Student: How does an antibody grip a mostly helical patch where acidic side chains sit among hydroxyls and hydrophobic groups? Burying polar atoms costs them their water, so something has to compensate. The target is a Bacillales nucleotidyltransferase substrate binding protein of the HI0074 family.

Target: MEALTIKQQHFLRQYKDWLDQVVEALALVVQFYRDGHEEQGDGLLSETIAGFERFGEENMTMRIIFGQEEERAQEWEQFQQHIYIGQDIPSLTDPIEKIAYITKETLPAFQRWRTIVEATLSET

Starting antibody Fv: VH: QITLKESGPTLVKPTQTLTLTCTVSGFSLNKANVHWIRQPPGKALEWLGVIKGGGIIKYNAAFMSRLTITKDNSKNQVVLTMNNMDPVDTATYYCARARRGESSFDYWGQGTLVTVSS VL: DIQMTQSPSSLSASVGDRVTITCKASQDISNKLAWYQQKPGKAPKLLIYDASSRATGVPDRFSGSGYGTDFTFTISSLQPEDIATYFCQQSKSDPLTFGQGTKLEIK

The predicted pose of the binder on its target:
């Protein structure tokens, strides 16, 4: 595996910092739903998920870092599926079901992806 | 241009399984929710279920024992399967797109009339 | 399930008239209500979502209002092309449910 360039390392550190913020935001979304603030929860979730549009398959740096090797590309694709599932959550009608999807599917997927990103950064 | 089109049999015998295909164009199934809705002649619309862009599926409890909704993103197709058809299931069947994050239907197929008769 | 009751069931009015149709939900649905127009032999067309927001390309003579259980749909000046059945749909709770419709005719 080839070492990351200095620009790629800077990008990936910023991306990892964003992932940390997203994991915290997802916990807040769950709290909004538990407190009966469904619109605020939907808004924060939608905004959080939308923030990943610029880091999708159209992003050249993401493709260079994660899209070149088959195993890593599959991990990135699996994470993207959980982004798609997360986009479904605001249109559910039951806040209890929204909480369940986030706590059992979305949050674990973001935590798993963050671990992969951290490992990629450690390979300097 | 966004379009949806239902296709499948127009005549089904009682107890048979109905399979309808909704073929979409102008949008990605990953980024929209596709609903199935039917209208019995002269009666109100009935919601059957939804397959969401991310893959979450919800069914109307009144029909869920007989319904399966699936999709194939690469074929731009959403498929409705409804078992054990009865003459009371005679209706025009629609597929419809919901706007992202909403459950109002901004694009509809033309509909297909399905008659259940011996 | 949430029942949606429309009134009147049919209505006859002249071109230029103000037309009002009501929809009542059996329980609180906040603003989660849409209005559709359906012409004979055609699929429904979305006019209003979230009780009062006009869908893209919908003329401003169509409007909606309400919150909770009581909703109103208005055509401010009826046009000949507005002959159709109009119905409401709630999206607060599964299953999504529809009113039985109001058939609108021009005198």
């Amino acid at each position: 595996m080839e070492a990351l360039t200095i620009k790629q390392q800077h990008f990936l550190r910023q991306y990892k910092d964003w992932l940390d913020q997203v994991v915290e935001a997802l916990a807040l979304v769950v709290q909004f739903y538990r407190d009966g603030h469904e619109e605020q929860g939907d808004g924060l979730l939608s905004e959080t998920i939308a923030g990943f549009e610029r880091f999708g398959e159209e992003n050249m740096t993401m493709r260079i870092i994660f899209g070149q090797e088959e195993e890593r590309a599959q991990e990135w694709e699996q994470f993207q599926q959980h982004i798609y599932i997360g986009q479904d959550i605001p249109s559910l009608t039951d806040p209890i079901e929204k909480i369940a999807y986030i706590t059992k599917e979305t949050l674990p997927a973001f935590q798993r992806w963050r671990t992969i990103v951290e490992a990629t950064l450690s390979e300097t | 241009q966004i379009t949806l089109k239902e296709s499948g049999p127009t005549l089904v015998k009682p107890t048979q399984t109905l399979t309808l295909t909704c073929t979409v164009s102008g949008f990605s199934l990953n980024k929209a929710n596709v609903h199935w809705i039917r209208q019995p002649p002269g009666k109100a619309l009935e919601w059957l279920g939804v397959i969401k862009g991310g893959g979450i599926i919800k069914y109307n409890a009144a029909f869920m024992s007989r319904l399966t909704i699936t999709k194939d993103n690469s074929k731009n197709q959403v498929v409705l399967t409804m078992n054990n058809m009865d003459p009371v299931d005679t209706a025009t069947y629609y597929c419809a797109r919901a706007r992202r994050g909403e459950s109002s239907f901004d694009y509809w197929g033309q509909g297909t009339l399905v008659t259940v008769s011996s | 399930d949430i029942q949606m009751t429309q009134s009147p069931s049919s209505l006859s009015a002249s071109v230029g008239d103000r037309v009002t149709i009501t929809c009542k939900a059996s329980q609180d649905i906040s603003n989660k209500l849409a209005w559709y127009q359906q012409k004979p032999g055609k699929a429904p067309k979305l006019l209003i979502y979230d009780a009062s927001s006009r869908a893209t390309g919908v003329p401003d003579r169509f409007s909606g209002s309400g919150y909770g259980t009581d909703f109103t749909f208005t055509i401010s000046s009826l046009q000949p092309e507005d002959i159709a059945t109009y119905f409401c749909q709630q999206s607060k709770s599964d299953p999504l449910t529809f009113g039985q419709g109001t058939k609108l005719e021009i005198k």

Tutor: Variants let us examine that, each compared with the template, meaning the best design so far. All structures and outcomes here are computed, not measured. Numbering runs sequentially along each chain.

Student: Heavy Asn33, in CDR-H1, grazes target Asp88 and Ser91. What does asparagine 33 to leucine do to binding?

Tutor: It greatly impairs predicted binding, and no reliable pose emerges. Leucine may suit those polar neighbours poorly.

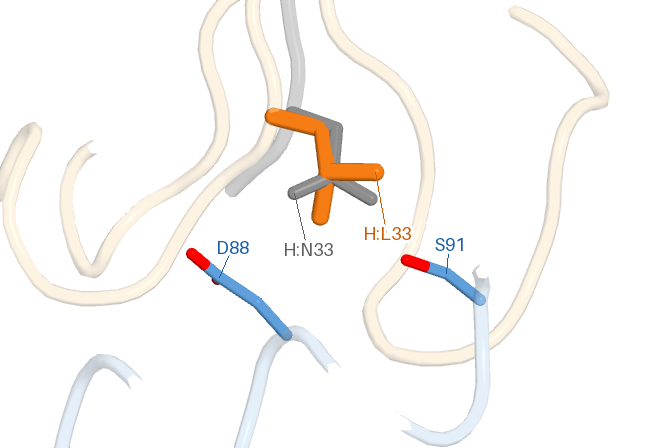
Heavy asparagine 33 to leucine, with the old side chain gray, the new one orange, and target Asp88 and Ser91 blue. Dashes in these pictures mark polar contacts in a single prediction; the discussion ignores those that don't recur across predictions.

Student: In CDR-H2, heavy Ile56 rests against target Asp88, Leu92 and Tyr101, and its backbone hydrogen-bonds to Asp88. Heavy Gly101, in CDR-H3, brushes target Ser91. What do isoleucine 56 to asparagine and glycine 101 to arginine together do to affinity?

Tutor: They sharply reduce predicted affinity, leaving no dependable pose. Lost hydrophobic packing or arginine's bulk could be responsible.

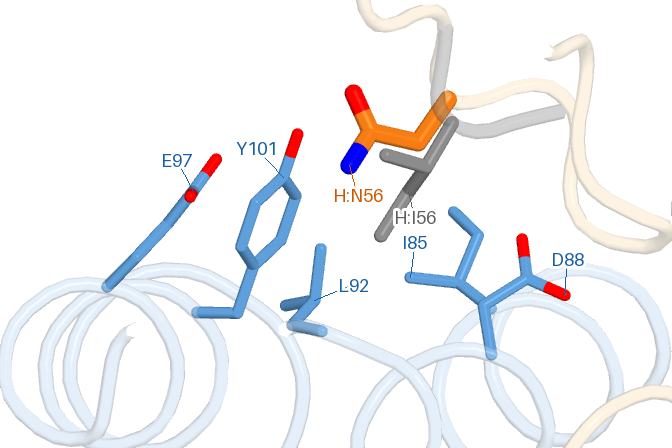
Heavy isoleucine 56 to asparagine, laid onto the template's pose, near target Asp88, Leu92 and Tyr101.

Student: Heavy Gly54's backbone also bonds to target Asp88. Would a variant with heavy glycine 54 to histidine and isoleucine 56 to leucine outcompete the template?

Tutor: No, it is predicted to lose badly, with no trustworthy placement. The loop's fit may depend on shape, but neither edit can be singled out.

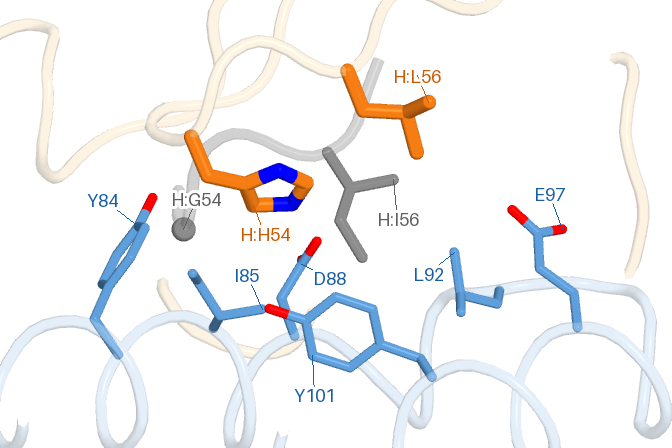
Heavy glycine 54 to histidine and isoleucine 56 to leucine, near target Ile85, Asp88 and Tyr101.

Student: Heavy Gly53 makes another backbone bond to target Asp88. Does glycine 53 to asparagine help or hurt?

Tutor: It hurts severely in the prediction, and the pose becomes uncertain. This turn probably needs glycine's small size or backbone freedom.

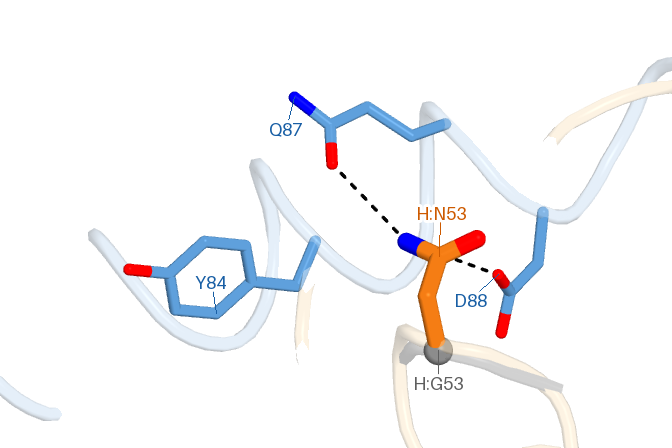
Heavy glycine 53 to asparagine, near target Tyr84, Gln87 and Asp88.

Student: Heavy Asn30, in CDR-H1, just reaches target Tyr84. What does asparagine 30 to valine do?

Tutor: It leaves predicted binding about unchanged, so the template stays. Valine skims target Gln87, suggesting a peripheral position, and heavy Lys58 loses its packing against target Glu97.

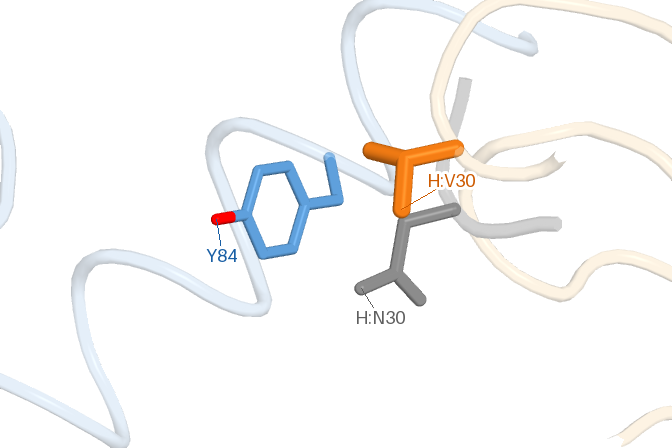
Heavy asparagine 30 to valine, near target Tyr84.

Student: Heavy Lys52, in CDR-H2, lies against target Asp88 and hydrogen-bonds to Ser91's side chain and backbone. What does lysine 52 to leucine do to affinity?

Tutor: It raises predicted affinity, and this variant becomes the template. Leucine nestles against both residues, while heavy Asn33 gains a hydrogen bond to target Ser91 and heavy Arg100 gains one, plus packing, with target Gln87. The shorter side chain may let its neighbours settle closer.

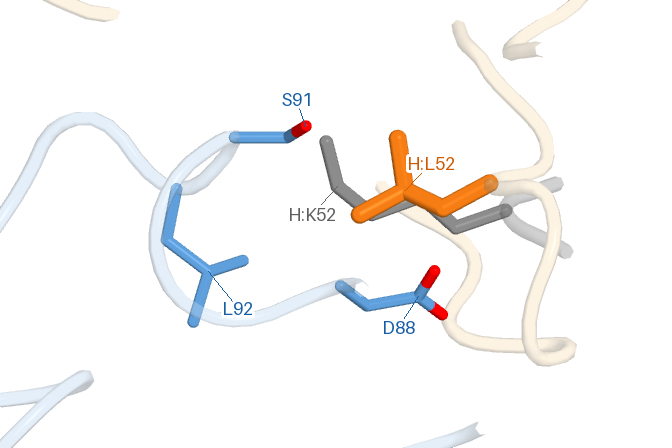
Heavy lysine 52 to leucine, near target Asp88, Ser91 and Leu92.

Student: Heavy Ile56 now contacts target Ile85, Asp88 and Tyr101, keeping its backbone bond. Would the isoleucine 56 to glutamine variant outcompete the template?

Tutor: No, it is expected to lose by a wide margin, and it lacks a convincing pose. This lone edit suggests the patch needs a hydrophobic partner.

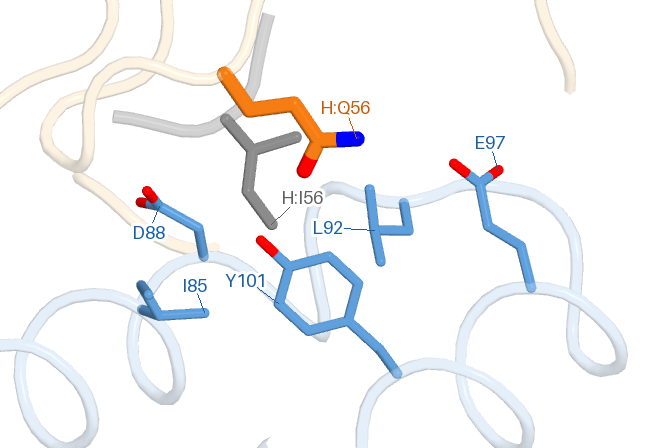
Heavy isoleucine 56 to glutamine, near target Ile85, Asp88 and Tyr101.

Student: Heavy Arg100, in CDR-H3, forms a salt bridge with target Asp88 and hydrogen-bonds to Gln87 and Tyr84's backbone. Does arginine 100 to isoleucine help or hurt?

Tutor: Neither, in the prediction, so arginine stays. Isoleucine only brushes target Gln87 and Ser91. Perhaps arginine's bonds just repay the cost of immobilizing it and stripping its water.

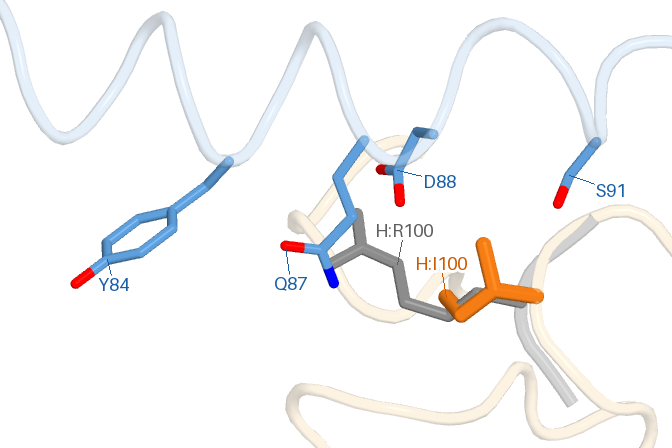
Heavy arginine 100 to isoleucine, near target Tyr84, Gln87, Asp88 and Ser91.

Student: Heavy Asn30 now lacks a consistent contact, while Arg100 has those bonds. What do heavy asparagine 30 to threonine and arginine 100 to proline do together?

Tutor: They enhance predicted binding, and both enter the template. Threonine's backbone hydrogen-bonds to target Gln87, while proline grazes Ser91. The new bond or a stiffer CDR-H3 might help, but the credit cannot be divided.

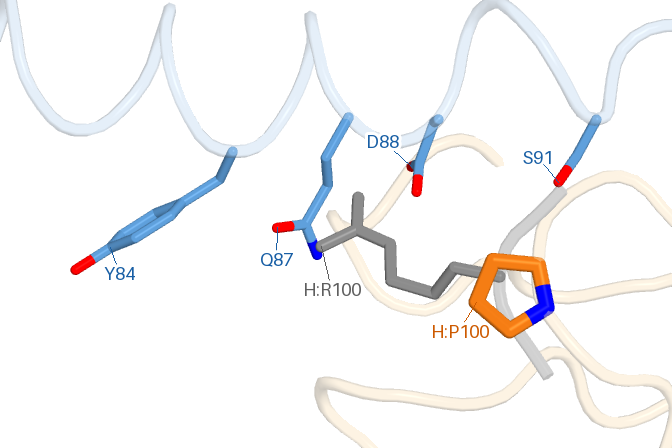
Heavy arginine 100 to proline, near target Tyr84, Gln87, Asp88 and Ser91.

Student: Heavy Gly54 still bonds to target Asp88. What does glycine 54 to methionine do to affinity?

Tutor: It reduces computed affinity. Methionine lies against target Ile85, Asp88 and Tyr101, but the pose shifts. Heavy Lys31, Asn33 and Pro100 gain contacts, yet Lys31 loses a salt bridge to target Glu53 and heavy Leu52 loses its packing. The new contacts seem a poor trade.

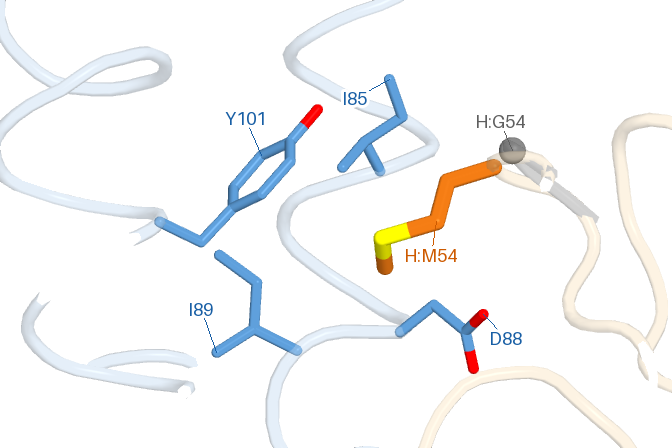
Heavy glycine 54 to methionine, with the old binder laid onto the new pose, near target Ile85, Asp88 and Tyr101.

Student: Heavy Gly55's backbone bonds to target Asp88, and heavy Ser103, in CDR-H3, skims target Ser91. Would glycine 55 to alanine with serine 103 to threonine outcompete the template?

Tutor: No, the variant is predicted to lose. Both contacts persist, but heavy Ile56 stops packing against target Ile85. Alanine may nudge the loop, though threonine could also be responsible.

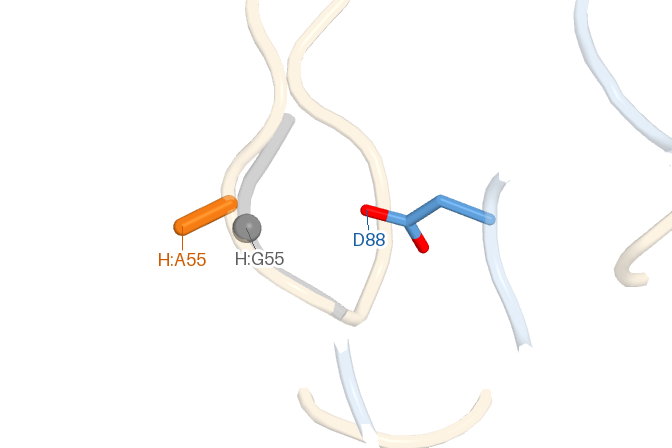
Heavy glycine 55 to alanine, near target Asp88.

Student: Heavy Gly101's backbone now bonds to target Ser91, as heavy Gly54's does to Asp88. Does glycine 54 to serine with glycine 101 to arginine help or hurt?

Tutor: It hurts modelled binding greatly, leaving no credible pose. Both variants containing heavy Arg101 fare badly, which suggests crowding, but neither isolates that edit.

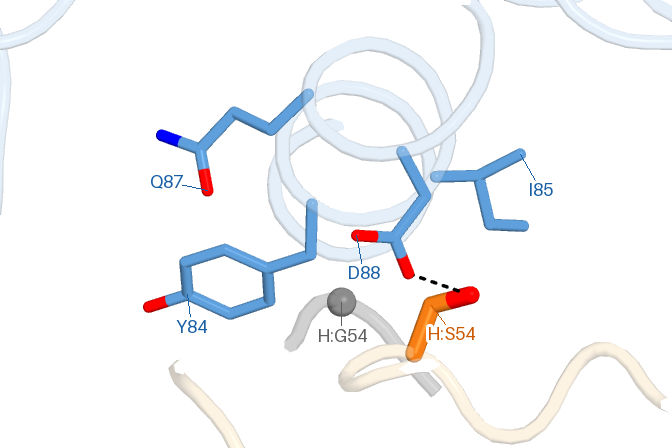
Heavy glycine 54 to serine, near target Tyr84, Ile85, Gln87 and Asp88.

Student: Light Ser93, in CDR-L3, makes glancing contact with target Thr93. What does serine 93 to histidine do?

Tutor: It impairs predicted binding. Histidine meets that threonine just as faintly, so the contacts don't explain the loss.

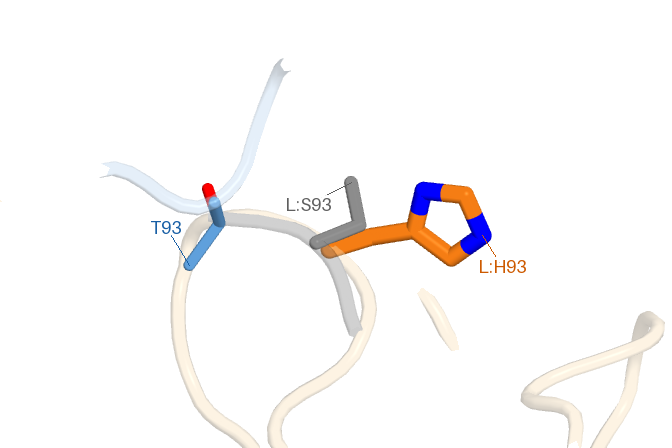
Light serine 93 to histidine, near target Thr93.

Student: Heavy Ser103 still only skims target Ser91. What does serine 103 to asparagine do to affinity?

Tutor: It raises predicted affinity and joins the template. Asparagine hydrogen-bonds to target Ser91's backbone, and light Asp94 gains a backbone hydrogen bond to target Thr93. The amide probably spans a gap that serine cannot.

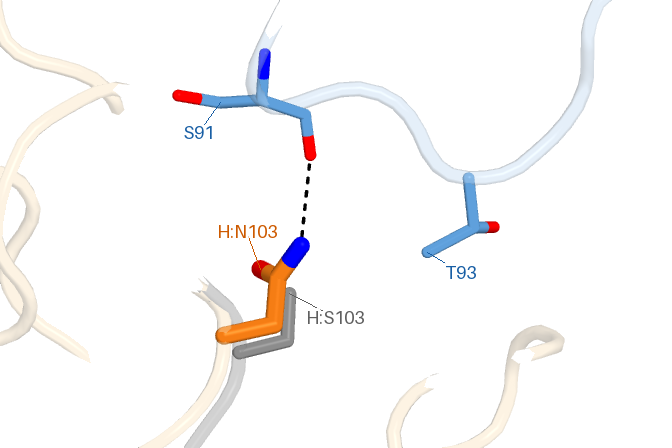
Heavy serine 103 to asparagine, near target Ser91 and Thr93.

Student: Heavy Lys58, in CDR-H2, lies along target Leu92 and forms a salt bridge with Glu97. Would the lysine 58 to isoleucine variant outcompete the template?

Tutor: No, it is predicted to fall far behind. The bridge vanishes, and isoleucine scarcely reaches target Leu92. Both charge and length appear to matter.

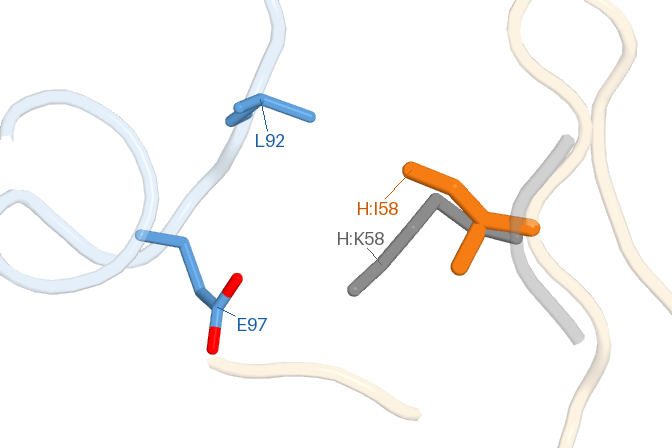
Heavy lysine 58 to isoleucine, near target Leu92 and Glu97.

Student: Light Lys92, in CDR-L3, grazes target Thr93. Does lysine 92 to alanine help or hurt?

Tutor: Neither, as computed, so the template stays. The contact remains marginal, suggesting this side chain contributes little. Light Lys32 gains a salt bridge to target Glu38 without evident net benefit.

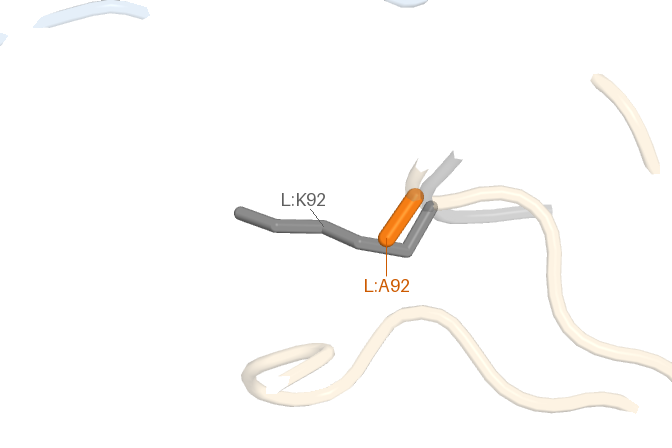
Light lysine 92 to alanine, with no target residue close enough to draw.

Student: Which design comes out best overall?

Tutor: The one with heavy asparagine 30 to threonine, lysine 52 to leucine, arginine 100 to proline and serine 103 to asparagine. It is predicted to bind far better than the start, with a confidently modelled interface.

Final design: VH: QITLKESGPTLVKPTQTLTLTCTVSGFSLTKANVHWIRQPPGKALEWLGVILGGGIIKYNAAFMSRLTITKDNSKNQVVLTMNNMDPVDTATYYCARARPGENSFDYWGQGTLVTVSS VL: DIQMTQSPSSLSASVGDRVTITCKASQDISNKLAWYQQKPGKAPKLLIYDASSRATGVPDRFSGSGYGTDFTFTISSLQPEDIATYFCQQSKSDPLTFGQGTKLEIK

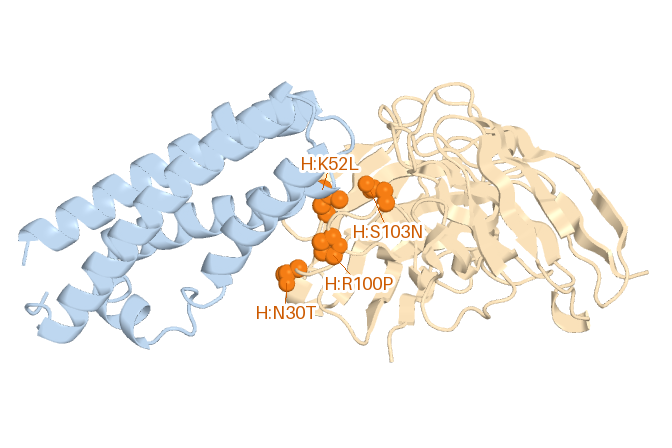
The whole final complex, with the target pale blue, the binder pale orange, and side chains that differ from the start as orange spheres.

Student: So what does this target want from a binder?

Tutor: The predictions favor surrounding target Asp88 with backbone hydrogen bonds from heavy Gly53, Gly54, Gly55 and Ile56. Hydrophobic side chains flank that turn: heavy Leu52 against target Asp88 and Ser91, and heavy Ile56 against target Ile85 and Tyr101. Heavy Lys58 supplies a long, positive partner for target Glu97, as heavy Lys31 does for target Glu53. Target Ser91 takes hydrogen bonds from heavy Asn33, Asn103 and the Gly101 backbone, while light Asp94 bonds to target Thr93.

They disfavor adding side chains to the glycine turn, making heavy 56 polar, putting hydrophobic residues at heavy 33 or 58, and placing histidine at light 93. Heavy 30, heavy 100 and light 92 look more tolerant, and extra contacts seem not to pay when they displace the existing fit.